# Interface changes in a nanobody designed against a Streptomyces cyclase

The starting design was a nanobody (VHH) of 123 residues that had no reliably predicted position on its target, a cyclase from Streptomyces. All structures and outcomes described here came from model predictions, and none from experiment.

Target sequence: MRHVVLHALADGLAPAEVYRRISDFRRYPEYSDTFREVRVEPPLPDGSTVSDWTVEFRGGLMRWRERDTYAPETFSLAFEQLSGDFQSFEGSWRCEPHGGGTLVVFTAAFDLGIPSLAEILDPVAESTVRTNIARVLRGLADAEVIDERATAARG

Starting design: QVQLQESGGGLVQPGGSLRLSCAASGFTFSDYSMNWVRQAPGEGREWVSSIFPPDDETQYADSVKGRFTIARDNVKNTLYLLMDSLKSDDTAVYYCARISLKGFGFSSLKISWGQGTQVTVSS

This is the structural model for those sequences.
Amino acid sequence: MRHVVLHALADGLAPAEVYRRISDFRRYPEYSDTFREVRVEPPLPDGSTVSDWTVEFRGGLMRWRERDTYAPETFSLAFEQLSGDFQSFEGSWRCEPHGGGTLVVFTAAFDLGIPSLAEILDPVAESTVRTNIARVLRGLADAEVIDERATAARG
Amino acid sequence: QVQLQESGGGLVQPGGSLRLSCAASGFTFSDYSMNWVRQAPGEGREWVSSIFPPDDETQYADSVKGRFTIARDNVKNTLYLLMDSLKSDDTAVYYCARISLKGFGFSSLKISWGQGTQVTVSS
């Protein structure tokens, strides 16, 4: 199991606007060509969506289907893989006021399901996730990833 | 047939430098991601660095960031690892690896390994 946490600052944009842009998954291929295809089905009765993703992971493609659960009152959303190329993949986005703009917090946890190669593949996949998300943040809000260590607090 | 051959390892003192090379053949070198992986005595293999097509974007393990540089020469089909500010815990066998997916998902994963080159950092 690998964990990723990213913090980014979007100057001059309100949290609601940044959240709206983050939630517009269909535009992710515009921000980075590593997002080969993103499809979002119409909302379910509870307001959640199911989306399908095809994303380049360092020399190959990963495909998955996920459920997206929205909490616009707190400018947050959560996602979890329903089926696909990960053993497990889940995470969240959250937007908070910060000065005259927005602090964005992205979290993810994933397992590739290849224990014999985890020491090699998991770090490469983690680095790929960090890079892809940083490109999205730059594209959607000109947001800059904060250069402080994003290692999880011990424990 | 994919072939990878590392060279350039040796004995160095802490704070020293080495350049590792990996000669590659049997595939279109510039089309594939290339990797350095190391294995210290009695330990599992640890990813060190990767370089990715088409723009040769690089990535590094936290333990080597700022000290190691991965590069390649697509004309000579050679992968490099430039190691600076070496520490005793960098002592390991260093492997060149092609880690590739053909198609979708990790069920299509293939790894080709070199033979390894020993790096020993000792005073």

Residues were numbered sequentially along each chain, without an antibody numbering scheme. Each mutant carried one change in the nanobody and was compared with the working design, meaning the best design up to that point.

## CDR3 against the target's helix and strand

Leu109Val shortened a CDR3 side chain whose partners could not be assigned in the uncertain starting complex. The mutant was expected to be a stronger binder and became the working design. The nanobody now took a defined position, with Val109 against the target's helical Leu121. The compact, β-branched valine may have steadied the loop beside this nonpolar surface.

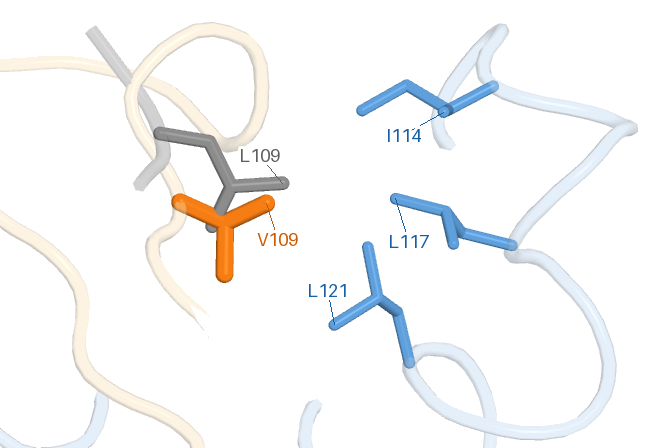
Leu109Val, with the old side chain in gray, the new one in orange, and target residues Ile114, Leu117 and Leu121 in blue. Throughout, dashed lines are the polar contacts of just the one model drawn; the text counts only contacts that most of the models share.

Gly103Arg replaced a CDR3 glycine that shared a main-chain hydrogen bond with target Leu61. A far weaker binder was predicted, and glycine was kept. The mutant could not be placed reliably, possibly because pairing with the target's strand required a close approach or backbone angles that arginine could not manage.

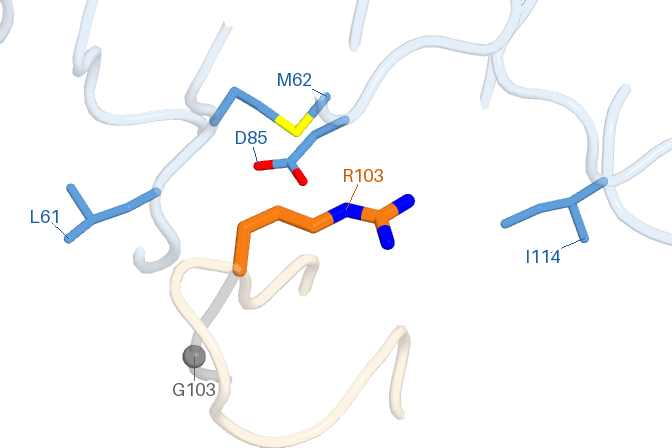
Gly103Arg, laid onto the earlier design's pose, with target Leu61, Met62, Asp85 and Ile114.

## CDR2 beside the target's loop and helix

Glu57Asn altered a residue that was hydrogen-bonded to target Thr131. This mutant was expected to be a weaker binder and was set aside. Its position on the target was uncertain. Asparagine, shorter and uncharged, probably could not reproduce the polar contacts of glutamate.

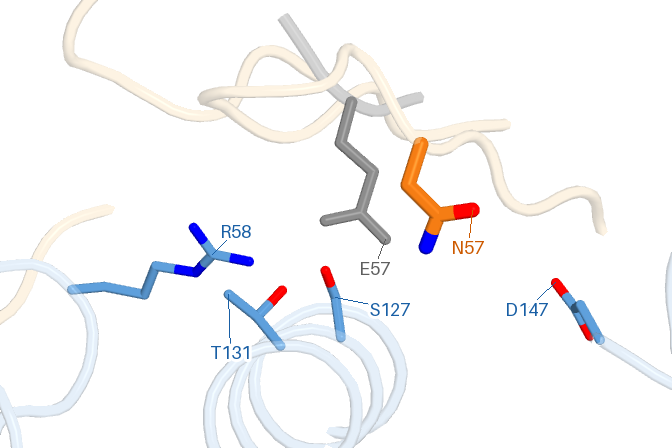
Glu57Asn with target Arg58, Ser127, Thr131 and Asp147.

Pro53Tyr removed a proline whose backbone formed a hydrogen bond with target Arg58. Predicted binding weakened, so proline stayed. No dependable complex emerged, and one plausible reason was that the proline ring had held the CDR2 turn in a shape suited to that bond.

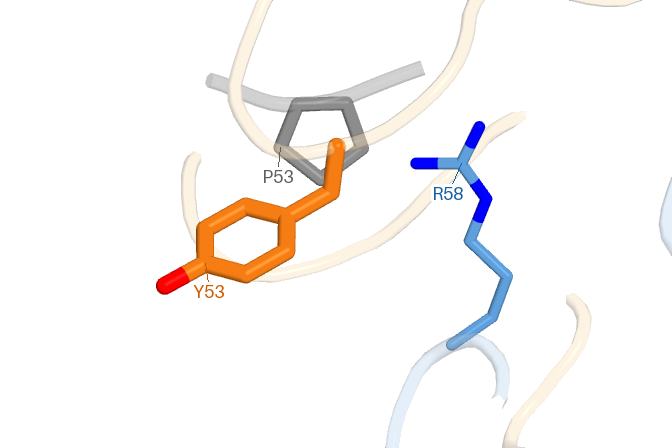
Pro53Tyr, laid onto the earlier design's pose, with target Arg58.

Gln59Tyr put an aromatic ring where glutamine had only grazed target Pro123, Glu126, Ser127 and Arg130. The result was expected to be a weaker binder and was dropped. Its binding mode was unresolved, perhaps because the rigid ring fitted poorly against this largely polar stretch of the target.

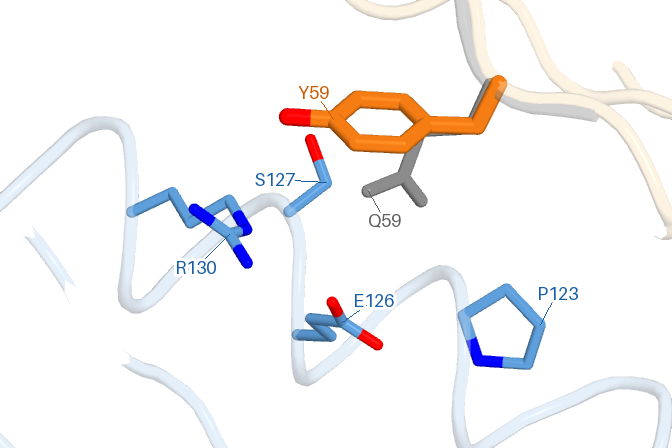
Gln59Tyr with target Pro123, Glu126, Ser127 and Arg130.

## The nonpolar side chains of CDR3

Phe104Leu exchanged a ring lying against target Leu61 and Arg63 for a branched aliphatic group. The prediction was for a weaker binder, and phenylalanine remained. The mutant lacked a settled position, which suggested that a flat ring lay across these strand residues better than leucine could.

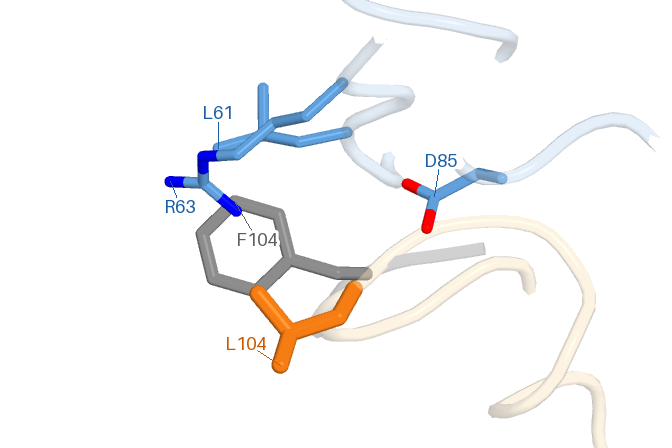
Phe104Leu with target Leu61, Arg63 and Asp85.

Phe106Leu made the same exchange at a residue nestled among target Phe57, Met62, Leu112, Leu121 and Ala125. It too was expected to be a weaker binder and was not retained. The complex became uncertain, probably because leucine filled too little of this hydrophobic pocket between strand and helix.

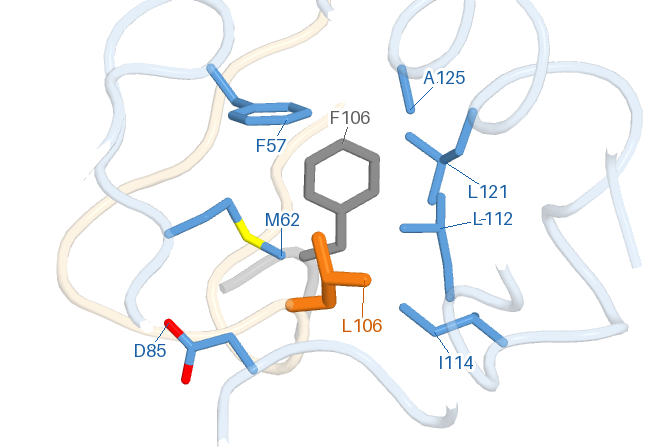
Phe106Leu with target Phe57, Met62, Asp85, Leu112, Ile114, Leu121 and Ala125.

Phe104His substituted a polar ring for the phenyl group resting on target Leu61 and Arg63. Expected binding was essentially unchanged, and the working design kept Phe104. Histidine preserved those contacts and hydrogen-bonded to target Asp85. The backbone of binder Gly105 also bonded to Asp85, while binder Phe106 reached target Ile114. Taken with the leucine mutant, this suggested that ring shape mattered more here than hydrophobicity.

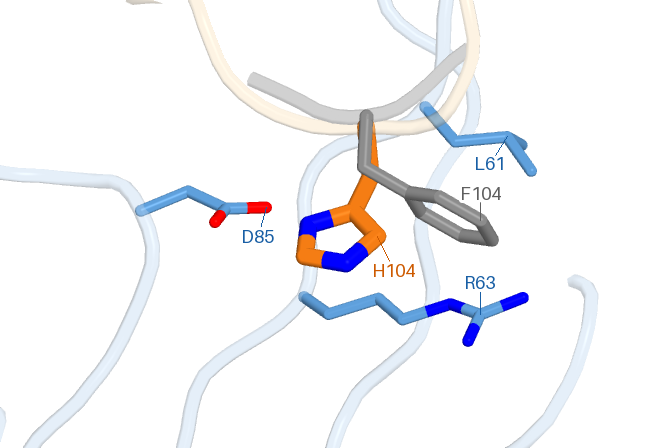
Phe104His with target Leu61, Arg63 and Asp85.

Leu101Asn placed an amide where leucine had leaned on target Phe57. The mutant was expected to bind about equally well and was not adopted. Asn101 merely brushed target Gly59 and Gly60. Binder Arg45 gained a backbone hydrogen bond to target Glu119, and binder Pro53 lost its bond to target Arg58. The leucine side chain apparently contributed little, or these shifts offset its loss.

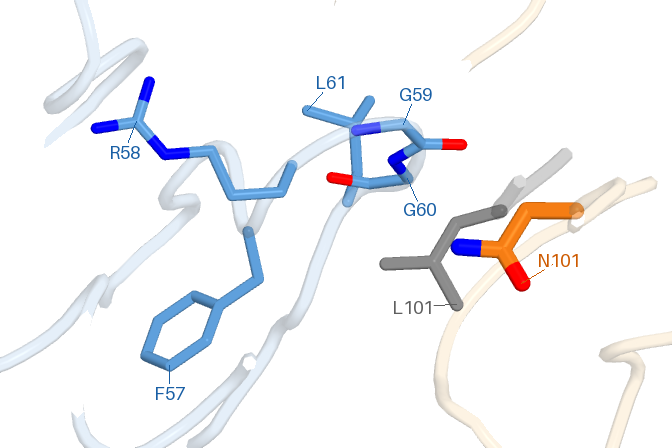
Leu101Asn with target Phe57, Arg58, Gly59, Gly60 and Leu61.

Val109Pro changed the residue in contact with target Leu121. This mutant was expected to be a much weaker binder, and valine was kept. No reliable placement was found. Although similar to valine in size, proline restricts the backbone and lacks an amide hydrogen, so it may have distorted CDR3.

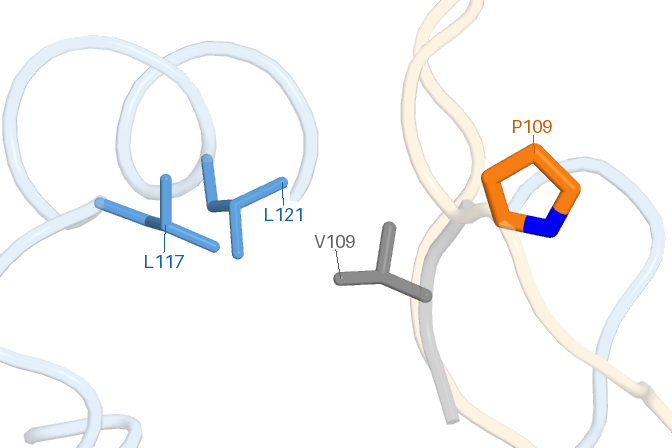
Val109Pro, laid onto the earlier design's pose, with target Leu117 and Leu121.

## Along the target's helical face

Gln59Lys introduced a positive charge at the CDR2 position that lightly met target Pro123, Glu126, Ser127 and Arg130. A weaker binder was predicted, leaving glutamine in place. The complex was poorly defined. Repulsion from target Arg130 was possible, but since tyrosine had also fared worse, the site more likely favored a modestly sized neutral amide.

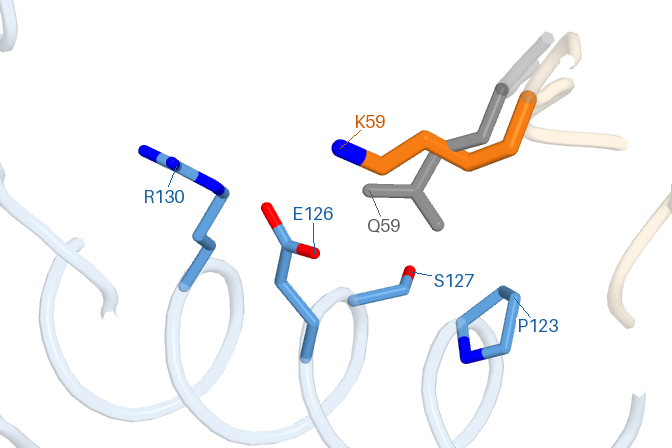
Gln59Lys with target Pro123, Glu126, Ser127 and Arg130.

Ile99Leu moved the branch point of a CDR3 side chain that sat against target Ile120 and Val124. The mutant was expected to be a stronger binder and was carried forward. Leu99 kept the same partners, while binder Leu101 gained a main-chain hydrogen bond with target Gly60 and binder Ile111 met target Ile120. The benefit may have come from a better seating of the whole loop.

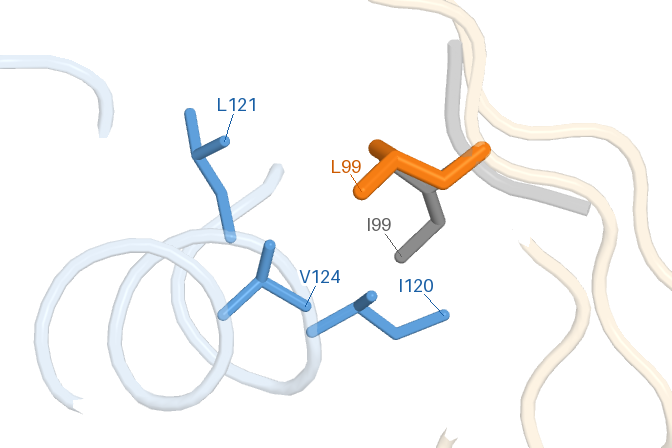
Ile99Leu with target Ile120, Leu121 and Val124.

Val109Leu restored the starting residue where valine now contacted target Leu117 and Leu121. Binding was expected to be weaker, so Val109 stayed. Leucine touched the same residues, and binder Leu101 gained contact with target Phe57. However, binder Glu57 lost its hydrogen bond to target Thr131, and binder Leu99 parted from target Ile120. The longer side chain seemed to shift the nanobody at the expense of other contacts.

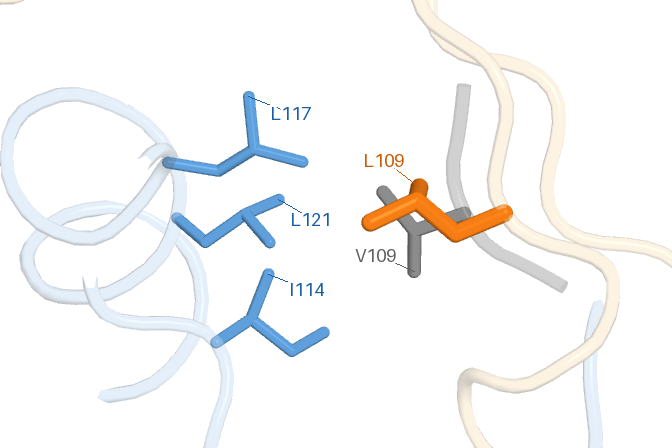
Val109Leu with target Ile114, Leu117 and Leu121.

Asn35Leu replaced a polar CDR1 residue that lay against target Ile120. This mutant was expected to be a far stronger binder and became the working design. Leu35 itself only skimmed target Ile120 and Val124, but binder Trp47 now met Ile120, and binder Gln59 hydrogen-bonded to the backbone of target Pro123. Binder Leu99 and Ile111 lost touch with Ile120, and the bond between binder Leu101 and target Gly60 disappeared. These exchanges did not explain the size of the gain, which may have reflected the removal of an amide from a nonpolar environment.

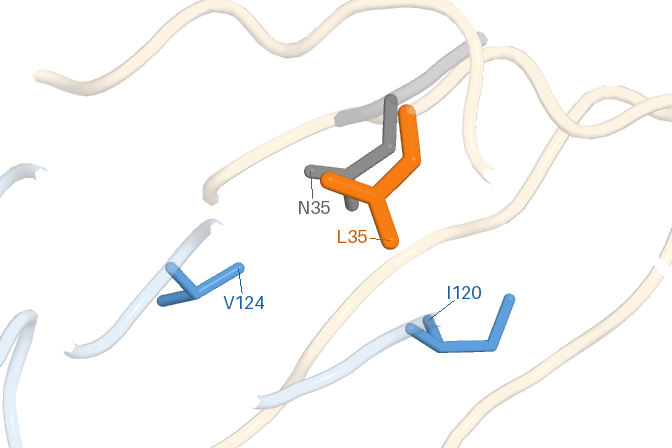
Asn35Leu with target Ile120 and Val124.

## Around the target's Arg58 loop

Ser33Thr added a methyl group to a CDR1 residue in marginal contact with target Arg58. Predicted binding stayed about level, and serine was retained. Threonine made the same light contact, while binder Ile111 moved off target Leu117. This peripheral site appeared to accept either small hydroxyl side chain.

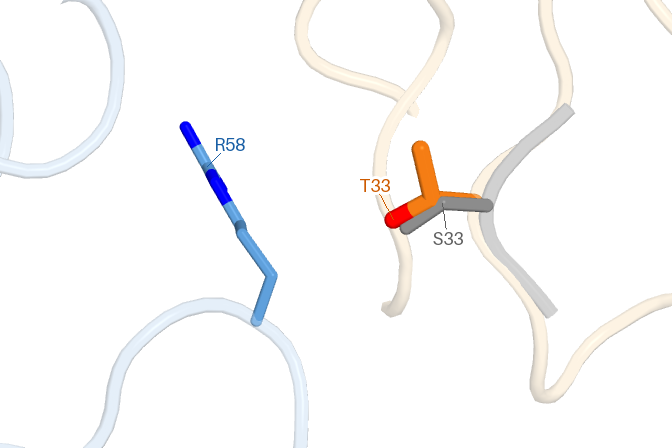
Ser33Thr with target Arg58.

Leu101Pro altered a CDR3 residue that by then rested on target Arg58. A much weaker binder was expected, and the change was discarded. Pro101 scarcely reached target Gly59. Binder Gly103 lost its main-chain bond with target Leu61, binder Phe104 lost contact with the same residue, and binder Phe106 separated from target Leu121. Because asparagine had been tolerated here, the likely cause was the backbone constraint of proline, which would disturb the pairing with the strand.

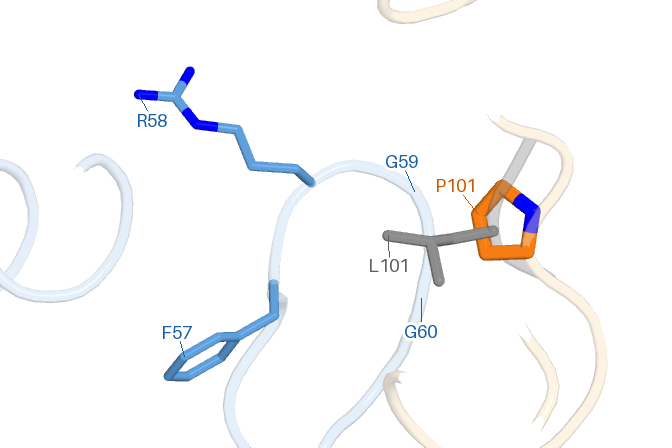
Leu101Pro with target Phe57, Arg58, Gly59 and Gly60.

Phe52Pro replaced a CDR2 aromatic residue that spanned target Arg58, Val124 and Ser127. The mutant was expected to be a far weaker binder, so phenylalanine was kept. Pro52 touched only Arg58. Binder Gln59 gained a hydrogen bond to that arginine, but binder Glu57 lost both its salt bridge to it and its bond to target Thr131, and binder Trp47 left target Ile120. Loss of the large ring, a distorted CDR2 backbone, or both could have been responsible.

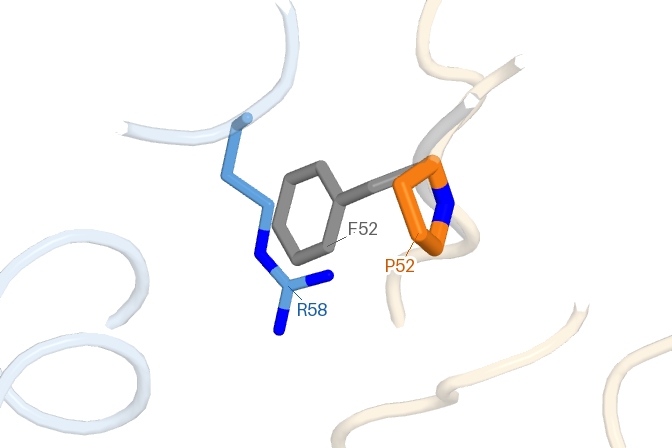
Phe52Pro, with the old binder laid onto the new pose, beside target Arg58.

## The whole interface

The best design overall combined Asn35Leu, Ile99Leu and Leu109Val. It had a well-defined predicted interface and was expected to be a far stronger binder than the starting design.

Final design: QVQLQESGGGLVQPGGSLRLSCAASGFTFSDYSMLWVRQAPGEGREWVSSIFPPDDETQYADSVKGRFTIARDNVKNTLYLLMDSLKSDDTAVYYCARLSLKGFGFSSVKISWGQGTQVTVSS

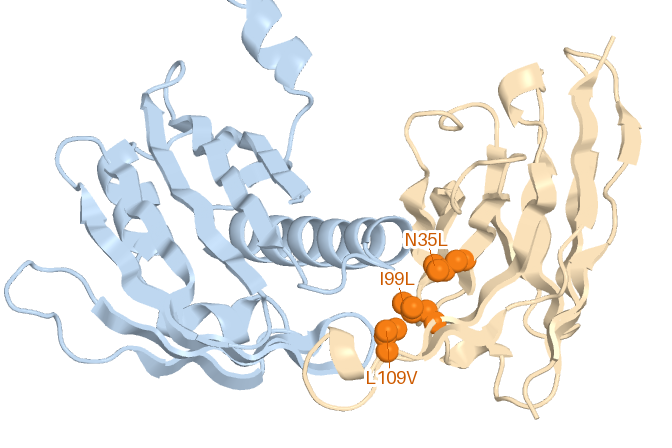
The final complex, with the target in pale blue, the binder in pale orange, and the side chains that differ from the start as orange spheres.

The predictions favored a binder that paired CDR3 with the target's strand and covered the neighboring helical surface. Binder Gly103 and Gly105 bonded to the backbone of target Leu61. Beside them, position 104 did best with a flat ring, either phenylalanine or histidine, and position 106 with a phenylalanine in the hydrophobic pocket.

Over target Leu117, Ile120, Leu121 and Val124, the preference was for nonpolar side chains of particular shape: leucine at binder positions 35 and 99, and valine at 109. Binder Ile111 and the framework residues Val37, Trp47 and Trp113 completed this surface, although they were never varied. In CDR2, the predictions favored Phe52 bridging the target's loop and helix, Pro53 in the turn, an acidic Glu57 reaching target Arg58 and Thr131, and a neutral Gln59 next to target Pro123.

Binder positions 33 and 101 tolerated threonine and asparagine, respectively. The predictions disfavored leucine in place of either CDR3 ring, and weighed most heavily against arginine at position 103 and proline at positions 52, 101 and 109.